# Reshaping a nanobody against GD24071

The target is GD24071 from Cyclorrhapha: MQNASQNYFQRLKRRMTRLFVTTRWDDTIKRLMGTIERLGGYTCKFGDDGVVTVSTVDRNKLRLVFKAHIIEMDGKILVDCRLSKGCGLEFKRRFIKIKNALEDIVLKGPTTWPIAIATNSVP

The starting nanobody, numbered sequentially along its chain: QVQLVESGGGLVQPGGSLRLSCAASGFTLSRYAMGWFRQDPGKEREFVAALLSVIDYRAYADSVKGRFTISRDNAKNTLYLQMNNPKPEDTAVYYCARPRHSPFSKKLERFAYWGQGTQVTVSS

Computed backbone of the complex, before any changes:
């Protein structure tokens, strides 16, 4: 029998590039895109699907593309970043820089994040 | 109490222009995604345009791109739809809408507050 707890933790691991934030959804979008623009070297676009698409060229001159979803969950705002194209290590390195630049709005939580059955797709 | 009131509808000739207004009260328009939808009798409402003011992002249905423009006046707390070069198929009741809390969406089911609508008729 497949352990429900194991599938739950596997979903958590695949979403290690997630941030709960203290800001309202509109302020979060503005702050995220503004921060990425300020960091420089990115193309940052908001799309009709409500997803922020971020593109750059990594240190090896290869395309890196990731997408940020802004999701409202239980009165909190989740920024869920997922790699779309490129090297996973380079993505995580860039995510850490973005998270550090957003430090003042990131919710400081326990080592394990609350686990939600809710979709991580754009609402 | 959230309220949306559309106005500016009427009869317009093909190739002319018309500007619809949506006066908002009970909330600050620039703090929400706002949308225009339209409806023919017996059909579901369909997406026309949406605005996310915080980043000045505008989205349009393919059928109206290049002809319609969504905008707002924050001082008047009013949303606009400028309809240039209207076609007979643009004849519909036009609705202004706001989601409850959603960041941004073109999907009808994400919108919670609606005006009473304003009729636009494009003569042929």
């Amino acid at each position: 029998m497949q352990n429900a707890s194991q599938n739950y933790f596997q979903r958590l691991k695949r979403r290690m590039t997630r941030l709960f934030v203290t800001t309202r959804w509109d302020d979060t979008i503005k702050r995220l895109m503004g921060t990425i623009e300020r960091l420089g070297g990115y193309t940052c676009k908001f799309g009709d699907d409500g997803v922020v698409t971020v593109s750059t060229v990594d240190r090896n001159k290869l395309r890196l593309v990731f997408k940020a979803h802004i999701i409202e969950m239980d009165g909190k705002i989740l920024v869920d970043c997922r790699l779309s194209k490129g090297c996973g290590l380079e993505f995580k390195r860039r995510f850490i820089k973005i998270k550090n630049a957003l430090e003042d709005i990131v919710l400081k939580g326990p080592t394990t994040w609350p686990i939600a059955i809710a979709t991580n797709s754009v609402p | 109490q959230v309220q949306l009131v559309e106005s500016g509808g009427g009869l317009v000739q093909p190739g002319g222009s018309l500007r619809l207004s949506c006066a908002a009260s009970g909330f600050t328009l620039s703090r929400y995604a706002m949308g225009w939808f339209r409806q023919d009798p017996g059909k579901e409402r369909e997406f026309v345009a949406a605005l996310l003011s915080v980043i000045d992002y505008r989205a349009y249905a393919d059928s109206v791109k290049g002809r319609f423009t969504i905008s707002r006046d924050n001082a008047k707390n009013t949303l606009y739809l400028q309809m240039n070069n209207p076609k007979p198929e643009d004849t519909a009741v036009y609705y202004c809408a706001r989601p409850r809390h959603s960041p941004f969406s073109k999907k009808l089911e994400r919108f919670a507050y609606w005006g009473q609508g304003t009729q636009v008729t494009v003569s042929s």

Every structure here is a computed model, and every binding outcome is a prediction drawn from those models, not a measurement.

## Around the target's Trp25 and Phe46

Trial 1 puts aspartate in place of Pro103 and tryptophan in place of Phe104, both in the binder's CDR3 loop. The proline rests on the target's Trp25, and the phenylalanine on Phe46, Asp48 and Gly50. The predicted consequence is much weaker binding, so the starting design remains the incumbent, the best so far.

Both new residues meet Trp25, and Trp104 keeps Phe46. But Asp103 sits near the target's Glu72, where like charges may repel. The binder's Ile55 also loses the target's Met33, and its Tyr57 stops packing against Asp48.

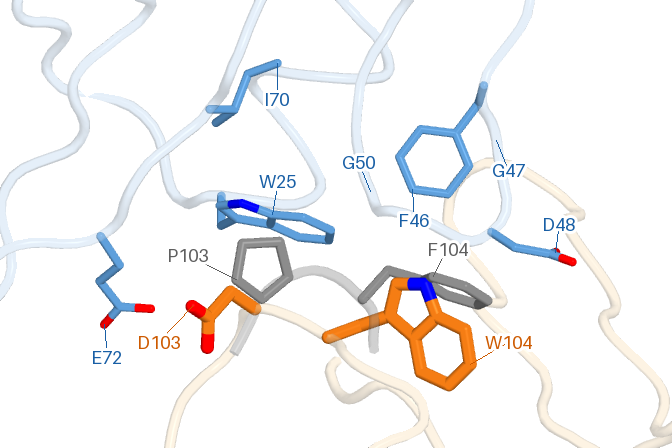
Asp103 and Trp104 near the target's Trp25, Phe46 and Glu72, with old side chains gray, new ones orange and target residues blue. Only one of the repeated predictions is pictured each time, with dashes for its possible hydrogen bonds; the text goes by what most predictions agree on, which may be fewer bonds.

Trial 2 puts serine in place of the binder's Ala33, a CDR1 residue that just grazes the target's Trp25. The variant is predicted to outperform the incumbent and takes over. Ser33 has no lasting contact with the target, so contacts don't explain the gain; its hydroxyl may influence how the binder's loops settle.

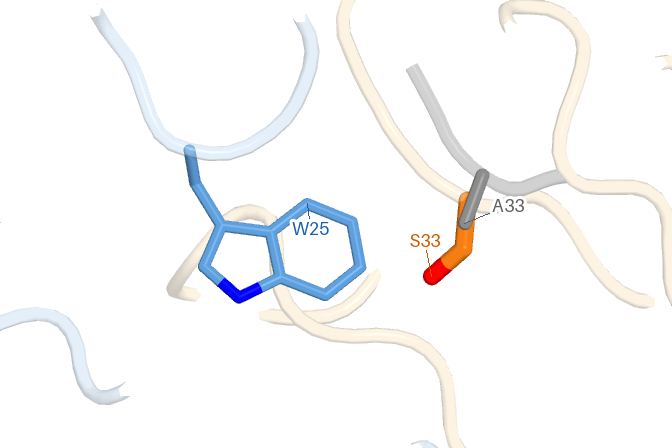
Serine in place of Ala33, beside the target's Trp25.

Trial 3 puts lysine in place of Val54 in CDR2 and tryptophan in place of Phe104. The valine lies against the target's helical Asp26 and Lys30, the phenylalanine against Phe46 and Asp48. The computed verdict is a large loss, and the incumbent stays. No reliable pose emerges. A lysine beside the target's Lys30 could be repelled, but either swap might be responsible.

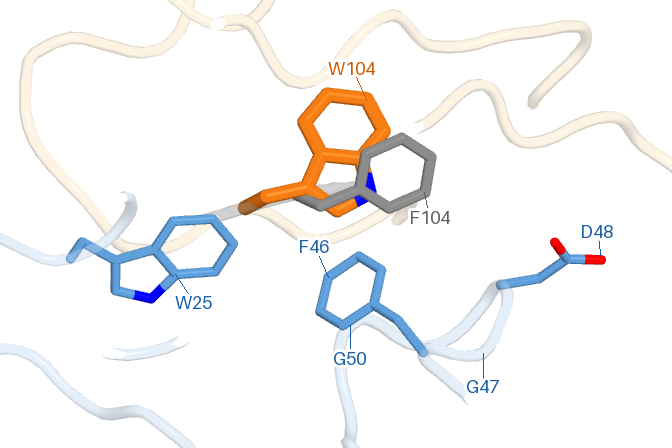
Tryptophan in place of Phe104, near the target's Trp25, Phe46 and Asp48.

Trial 4 puts arginine in place of Ser102, a CDR3 residue that brushes the target's Trp25 and Glu72. The swap is predicted to weaken binding sharply and is dropped. The model cannot place this binder with confidence. Nearby acidic residues might seem to invite arginine, but perhaps there is room only for something small.

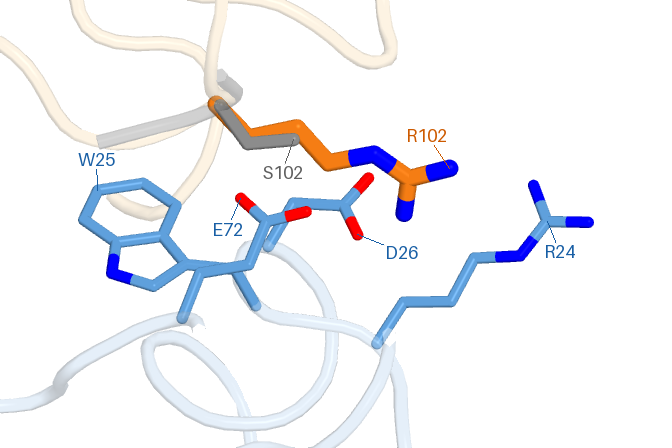
Arginine in place of Ser102, overlaid on the incumbent's pose near the target's Trp25, Asp26 and Glu72.

Trial 5 puts arginine in place of Tyr57 in CDR2 and methionine in place of Phe104. The tyrosine covers the target's Phe46, Gly47 and Asp48, hydrogen bonding to Asp48's side chain and backbone; the phenylalanine touches Phe46 and Asp48. The model says the interface weakens greatly, so neither swap stays. The pose is uncertain. Flexible chains may be poor substitutes for flat rings on this stretch of target.

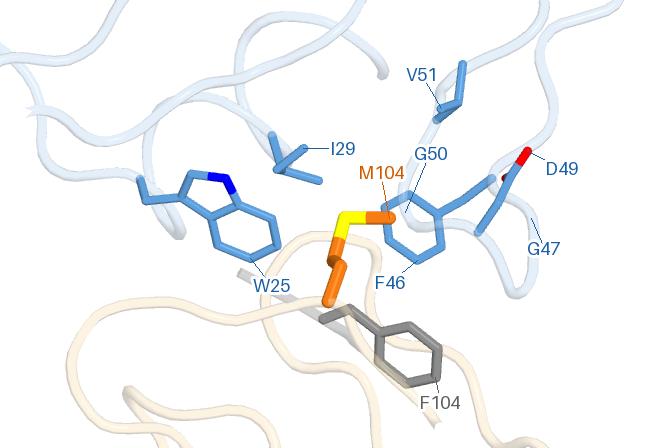
Methionine in place of Phe104, overlaid on the incumbent's pose near the target's Trp25 and Phe46.

Trial 6 puts alanine back in place of Ser33, which has no stable target contact, and tyrosine in place of Pro103, which now touches the target's Trp25 and Glu72. The expected consequence is weaker binding, and the incumbent holds. Ala33 makes no steady contact either. Tyr103 keeps Trp25 but not Glu72, while the binder's Ser102 gains Asp26. Undoing the serine could account for the loss, leaving tyrosine's own effect unclear.

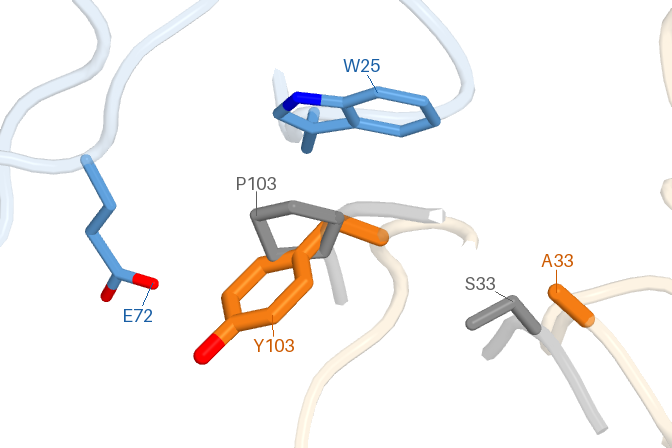
Tyrosine in place of Pro103 and alanine in place of Ser33, with the target's Trp25 and Glu72.

## The target's acidic residues and their neighbors

Trial 7 puts tryptophan in place of Arg31 in CDR1 and lysine in place of Pro103. The arginine forms salt bridges with the target's Asp26 and Asp27 and leans on Arg24 despite their shared charge. The proline touches Trp25 and Glu72. This binder is predicted to fall far short of the incumbent and is set aside.

Trp31 only skims Arg24 and Asp26. Lys103 keeps Trp25 without pairing with Glu72, and the binder's Ser102 again picks up Asp26. The missing salt bridges are a plausible cost, though the lysine may contribute.

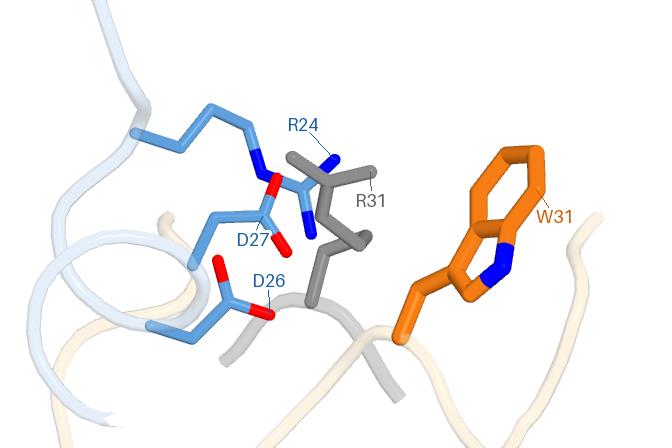
Tryptophan in place of Arg31, near the target's Arg24, Asp26 and Asp27.

Trial 8 puts aspartate in place of Pro103 and tryptophan in place of Phe104, this time alongside Ser33. The proline touches the target's Trp25 and Glu72, the phenylalanine Phe46 and Asp48. The computed verdict is a gain, and both swaps join the incumbent.

Asp103 rests on Trp25 without the close approach to Glu72. Trp104 spans Trp25 and Phe46 and hydrogen bonds to Asp48's backbone, which phenylalanine's ring cannot do. The binder's Ser102 gains Asp26, while Ile55 loses Lys30. Only Ser33 separates this design from the one in trial 1, so it may let CDR3 seat the pair differently. The same swaps can fare very differently in nearly identical binders.

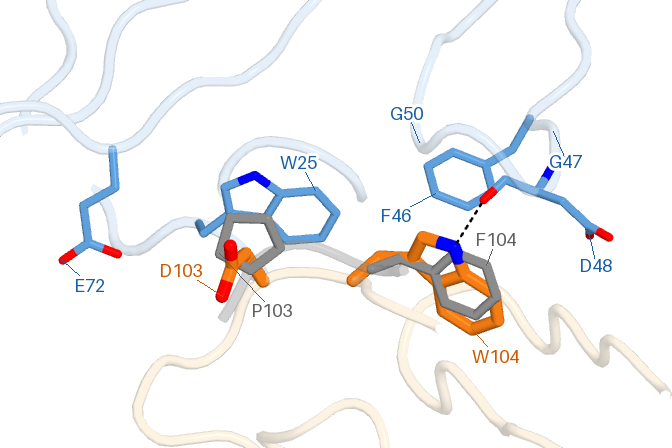
Aspartate in place of Pro103 and tryptophan in place of Phe104, near the target's Trp25, Phe46, Asp48 and Glu72.

Trial 9 puts glutamine in place of Tyr57 and glutamate in place of Asp103. The tyrosine covers the target's Phe46 through Asp48 and hydrogen bonds to Asp48; the aspartate touches Trp25. The swaps are predicted to weaken binding severely and are discarded. There is no dependable pose to inspect. Glutamine can hydrogen bond but lacks a ring, and the longer acid at 103 may also fit poorly.

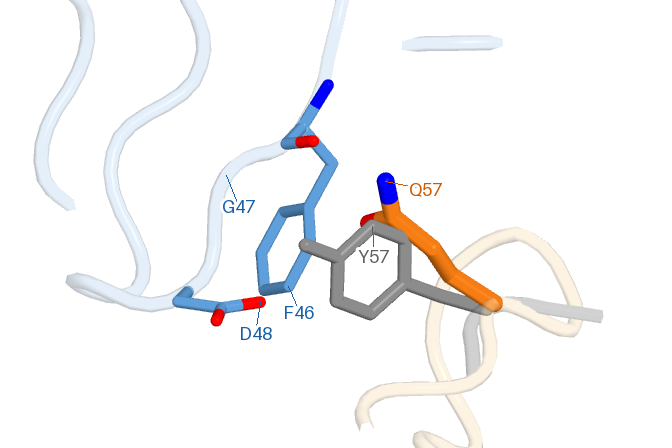
Glutamine in place of Tyr57, overlaid on the incumbent's pose beside the target's Phe46, Gly47 and Asp48.

Trial 10 puts aspartate in place of Ser30 in CDR1 and valine in place of Lys106 in CDR3. The serine has no consistent target contact, while the lysine packs against the target's Asp48 and forms a salt bridge with it. The model says the interface strengthens, making this the new incumbent.

Asp30 also stays clear of the target, and Val106 hardly reaches Asp48. These contacts don't explain the improvement, and neither swap can claim it alone. The salt bridge seems dispensable, as can happen when water competes for the charges.

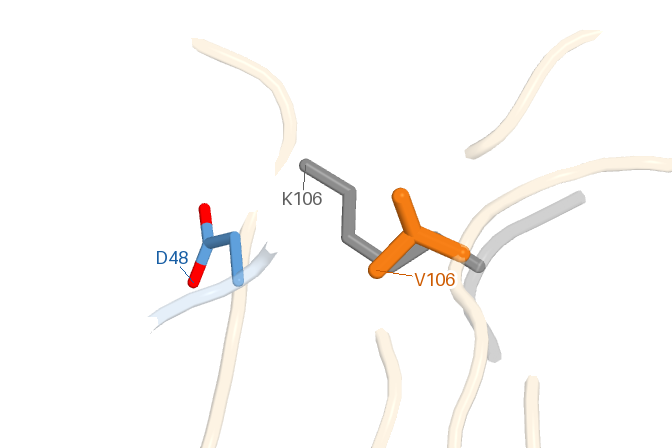
Valine in place of Lys106, beside the target's Asp48.

Trial 11 puts aspartate in place of Ser102 and glycine in place of Asp103. The serine now nestles against the target's Asp26, hydrogen bonding to its side chain and backbone, and the aspartate touches Trp25. The predicted consequence is far weaker binding, so the incumbent stands. No convincing pose appears. Asp102 would bring negative charge up to Asp26 in place of a hydrogen bond donor, and glycine could loosen the loop.

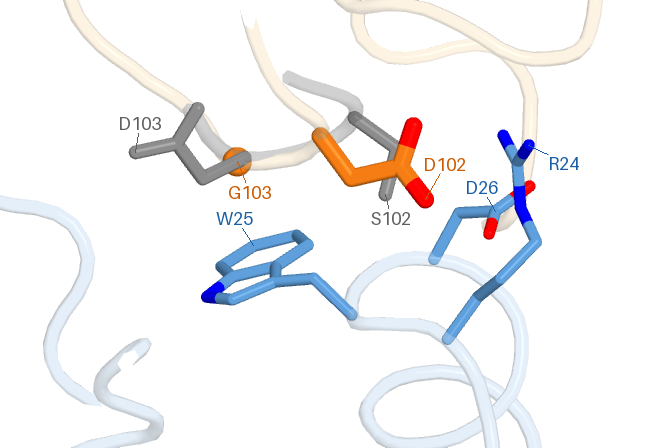
Aspartate in place of Ser102 and glycine in place of Asp103, overlaid on the incumbent's pose near the target's Trp25 and Asp26.

## The target's Phe46–Asp48 stretch and the helix beside it

Trial 12 puts phenylalanine in place of Tyr57, which lies over the target's Phe46, Gly47 and Asp48 and hydrogen bonds to Asp48. The variant is predicted to perform about like the incumbent, which keeps its tyrosine. Phe57 preserves the packing but loses the hydrogen bonds. Because only the hydroxyl is removed, this suggests that the ring does most of the work.

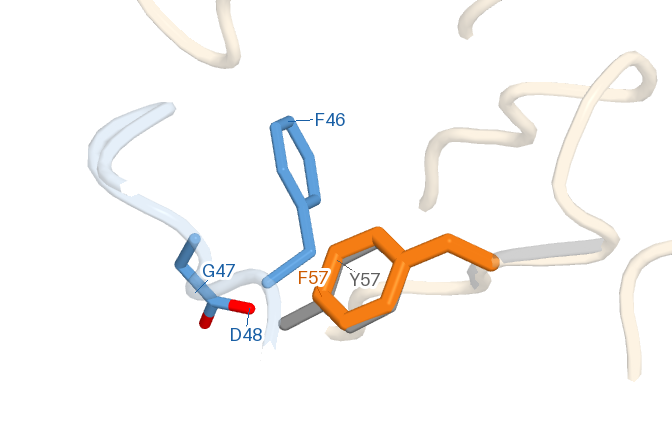
Phenylalanine in place of Tyr57, with the target's Phe46, Gly47 and Asp48.

Trial 13 puts asparagine in place of Arg31 and tyrosine in place of Trp104. The arginine pairs with the target's Asp26 and Asp27, and meets Arg24 through packing and a backbone hydrogen bond. The tryptophan spans Trp25 and Phe46 and bonds to Asp48's backbone. The computed verdict is a heavy loss, and neither swap is kept. The binder has no well-defined pose. Asparagine cannot form salt bridges, and tyrosine offers a smaller ring with its donor elsewhere; both could matter.

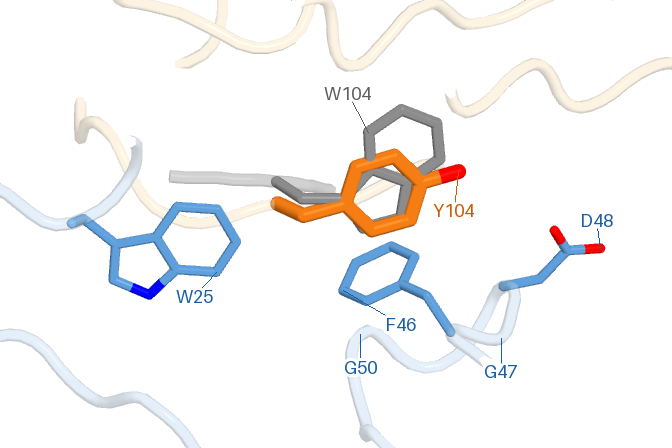
Tyrosine in place of Trp104, near the target's Trp25, Phe46 and Asp48.

Trial 14 puts leucine in place of Ile55 and serine in place of Tyr57. The isoleucine, in CDR2, fits against the target's hydrophobic Ile29, Met33 and Phe46; the tyrosine covers Phe46 through Asp48 and bonds to Asp48. The swaps are expected to weaken binding greatly, leaving the incumbent in place. The pose is again unresolved. Losing the ring at 57 is a likely cause, so this says little about leucine itself.

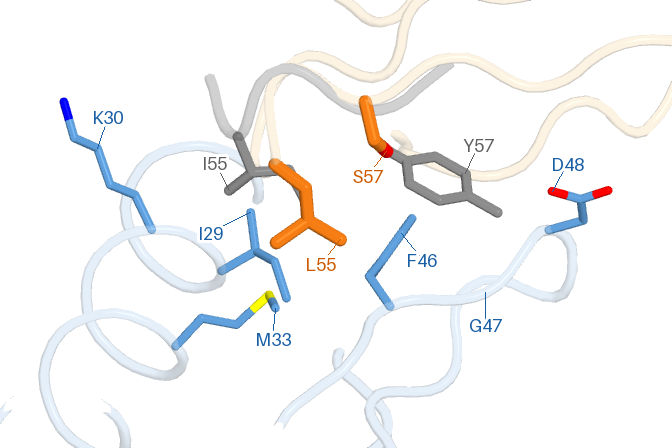
Leucine in place of Ile55 and serine in place of Tyr57, overlaid on the incumbent's pose near the target's Ile29, Met33, Phe46 and Asp48.

Trial 15 puts isoleucine in place of Asp103, which rests on the target's Trp25. The model says the interface becomes much weaker, and the aspartate stays. The binder shifts, Ile103 only grazes Trp25, and the binder's Ser102 loses its packing and hydrogen bonds with Asp26. A greasy side chain looks like a natural partner for tryptophan, but this branched one may disturb the loop that positions Ser102.

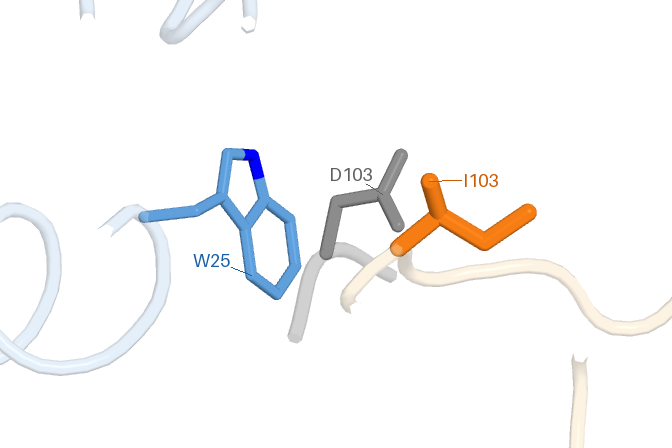
Isoleucine in place of Asp103, beside the target's Trp25.

Trial 16 puts isoleucine in place of Val54 and asparagine in place of Tyr57. The valine touches the target's Asp26 and Lys30; the tyrosine lies along Phe46 through Asp48, bonding to Asp48. The predicted consequence is a steep drop in binding, and both swaps are dropped. No trustworthy pose is found. Isoleucine might crowd the helix, but the result also matches every other design without a ring at 57.

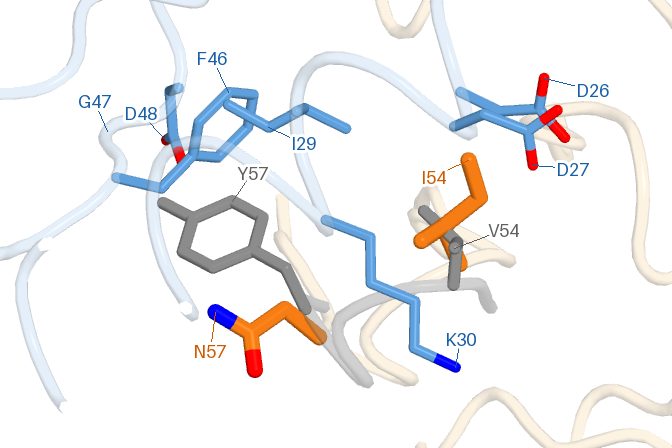
Isoleucine in place of Val54 and asparagine in place of Tyr57, overlaid on the incumbent's pose near the target's Asp26, Lys30, Phe46 and Asp48.

Trial 17 puts asparagine in place of Arg31 and glutamate in place of Asp103. The arginine engages the target's Arg24, Asp26 and Asp27, and the aspartate touches Trp25. The variant is predicted to underperform the incumbent and is not adopted.

Asn31 retains the backbone hydrogen bond with Arg24 but has no salt bridges. Glu103 scarcely meets Trp25, and the binder's Ser102 stops packing on Asp26. Either swap could explain the decline. Both also appeared in the larger losses of trials 9 and 13, which hints that Gln57 and Tyr104 carried costs of their own.

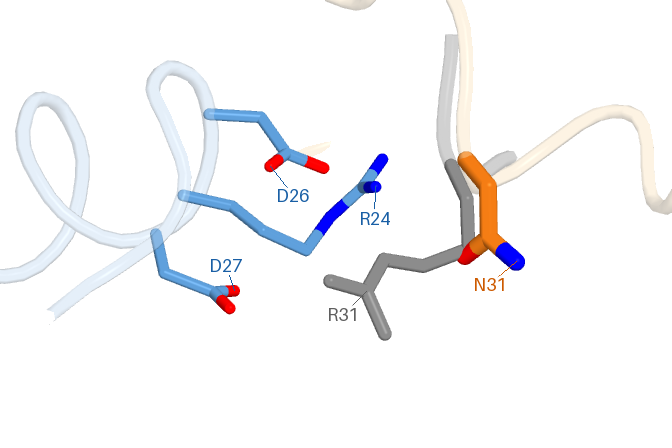
Asparagine in place of Arg31, near the target's Arg24, Asp26 and Asp27.

## The whole interface

The best design overall comes from trial 10 and carries Asp30, Ser33, Asp103, Trp104 and Val106. It is predicted to bind far better than the starting nanobody, with a confidently modeled interface.

Its sequence is: QVQLVESGGGLVQPGGSLRLSCAASGFTLDRYSMGWFRQDPGKEREFVAALLSVIDYRAYADSVKGRFTISRDNAKNTLYLQMNNPKPEDTAVYYCARPRHSDWSVKLERFAYWGQGTQVTVSS

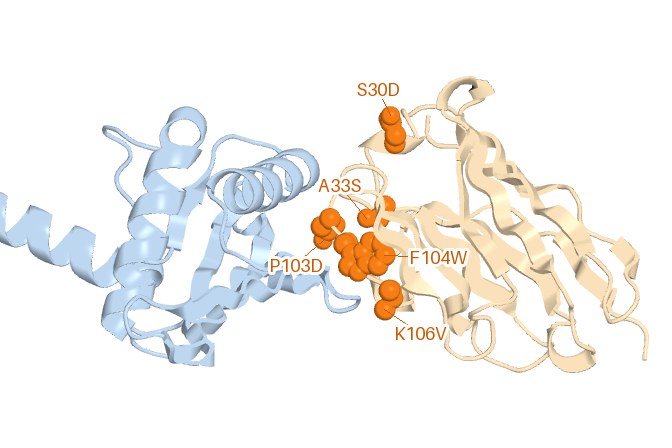
The final complex, with the target pale blue, the binder pale orange and side chains that differ from the start as orange spheres.

The predictions favor a binder that covers the target's Trp25 and Phe46 with rings and hydrophobic side chains. Binder position 57 wants an aromatic ring, with tyrosine and phenylalanine about equal. Tryptophan at 104 spans both target residues and reaches Asp48's backbone, though it helps only in the company of Ser33 and Asp103. Leu52, Val54 and Ile55 supply further packing, and His101 touches the target's Glu72, but none of these was tested alone.

At the target's acidic Asp26 and Asp27, the models favor arginine at binder position 31 for salt bridges and a small hydrogen bond donor, serine, at 102. Serine at 33 helps without a steady contact, and a salt bridge from 106 to the target's Asp48 appears unnecessary.

The predictions argue against arginine at 102 and isoleucine at 103. With less certainty, since those swaps came in pairs, they also discourage removing the ring at 57, giving up the positive charge at 31, or placing an acid at 102 beside the target's Asp26.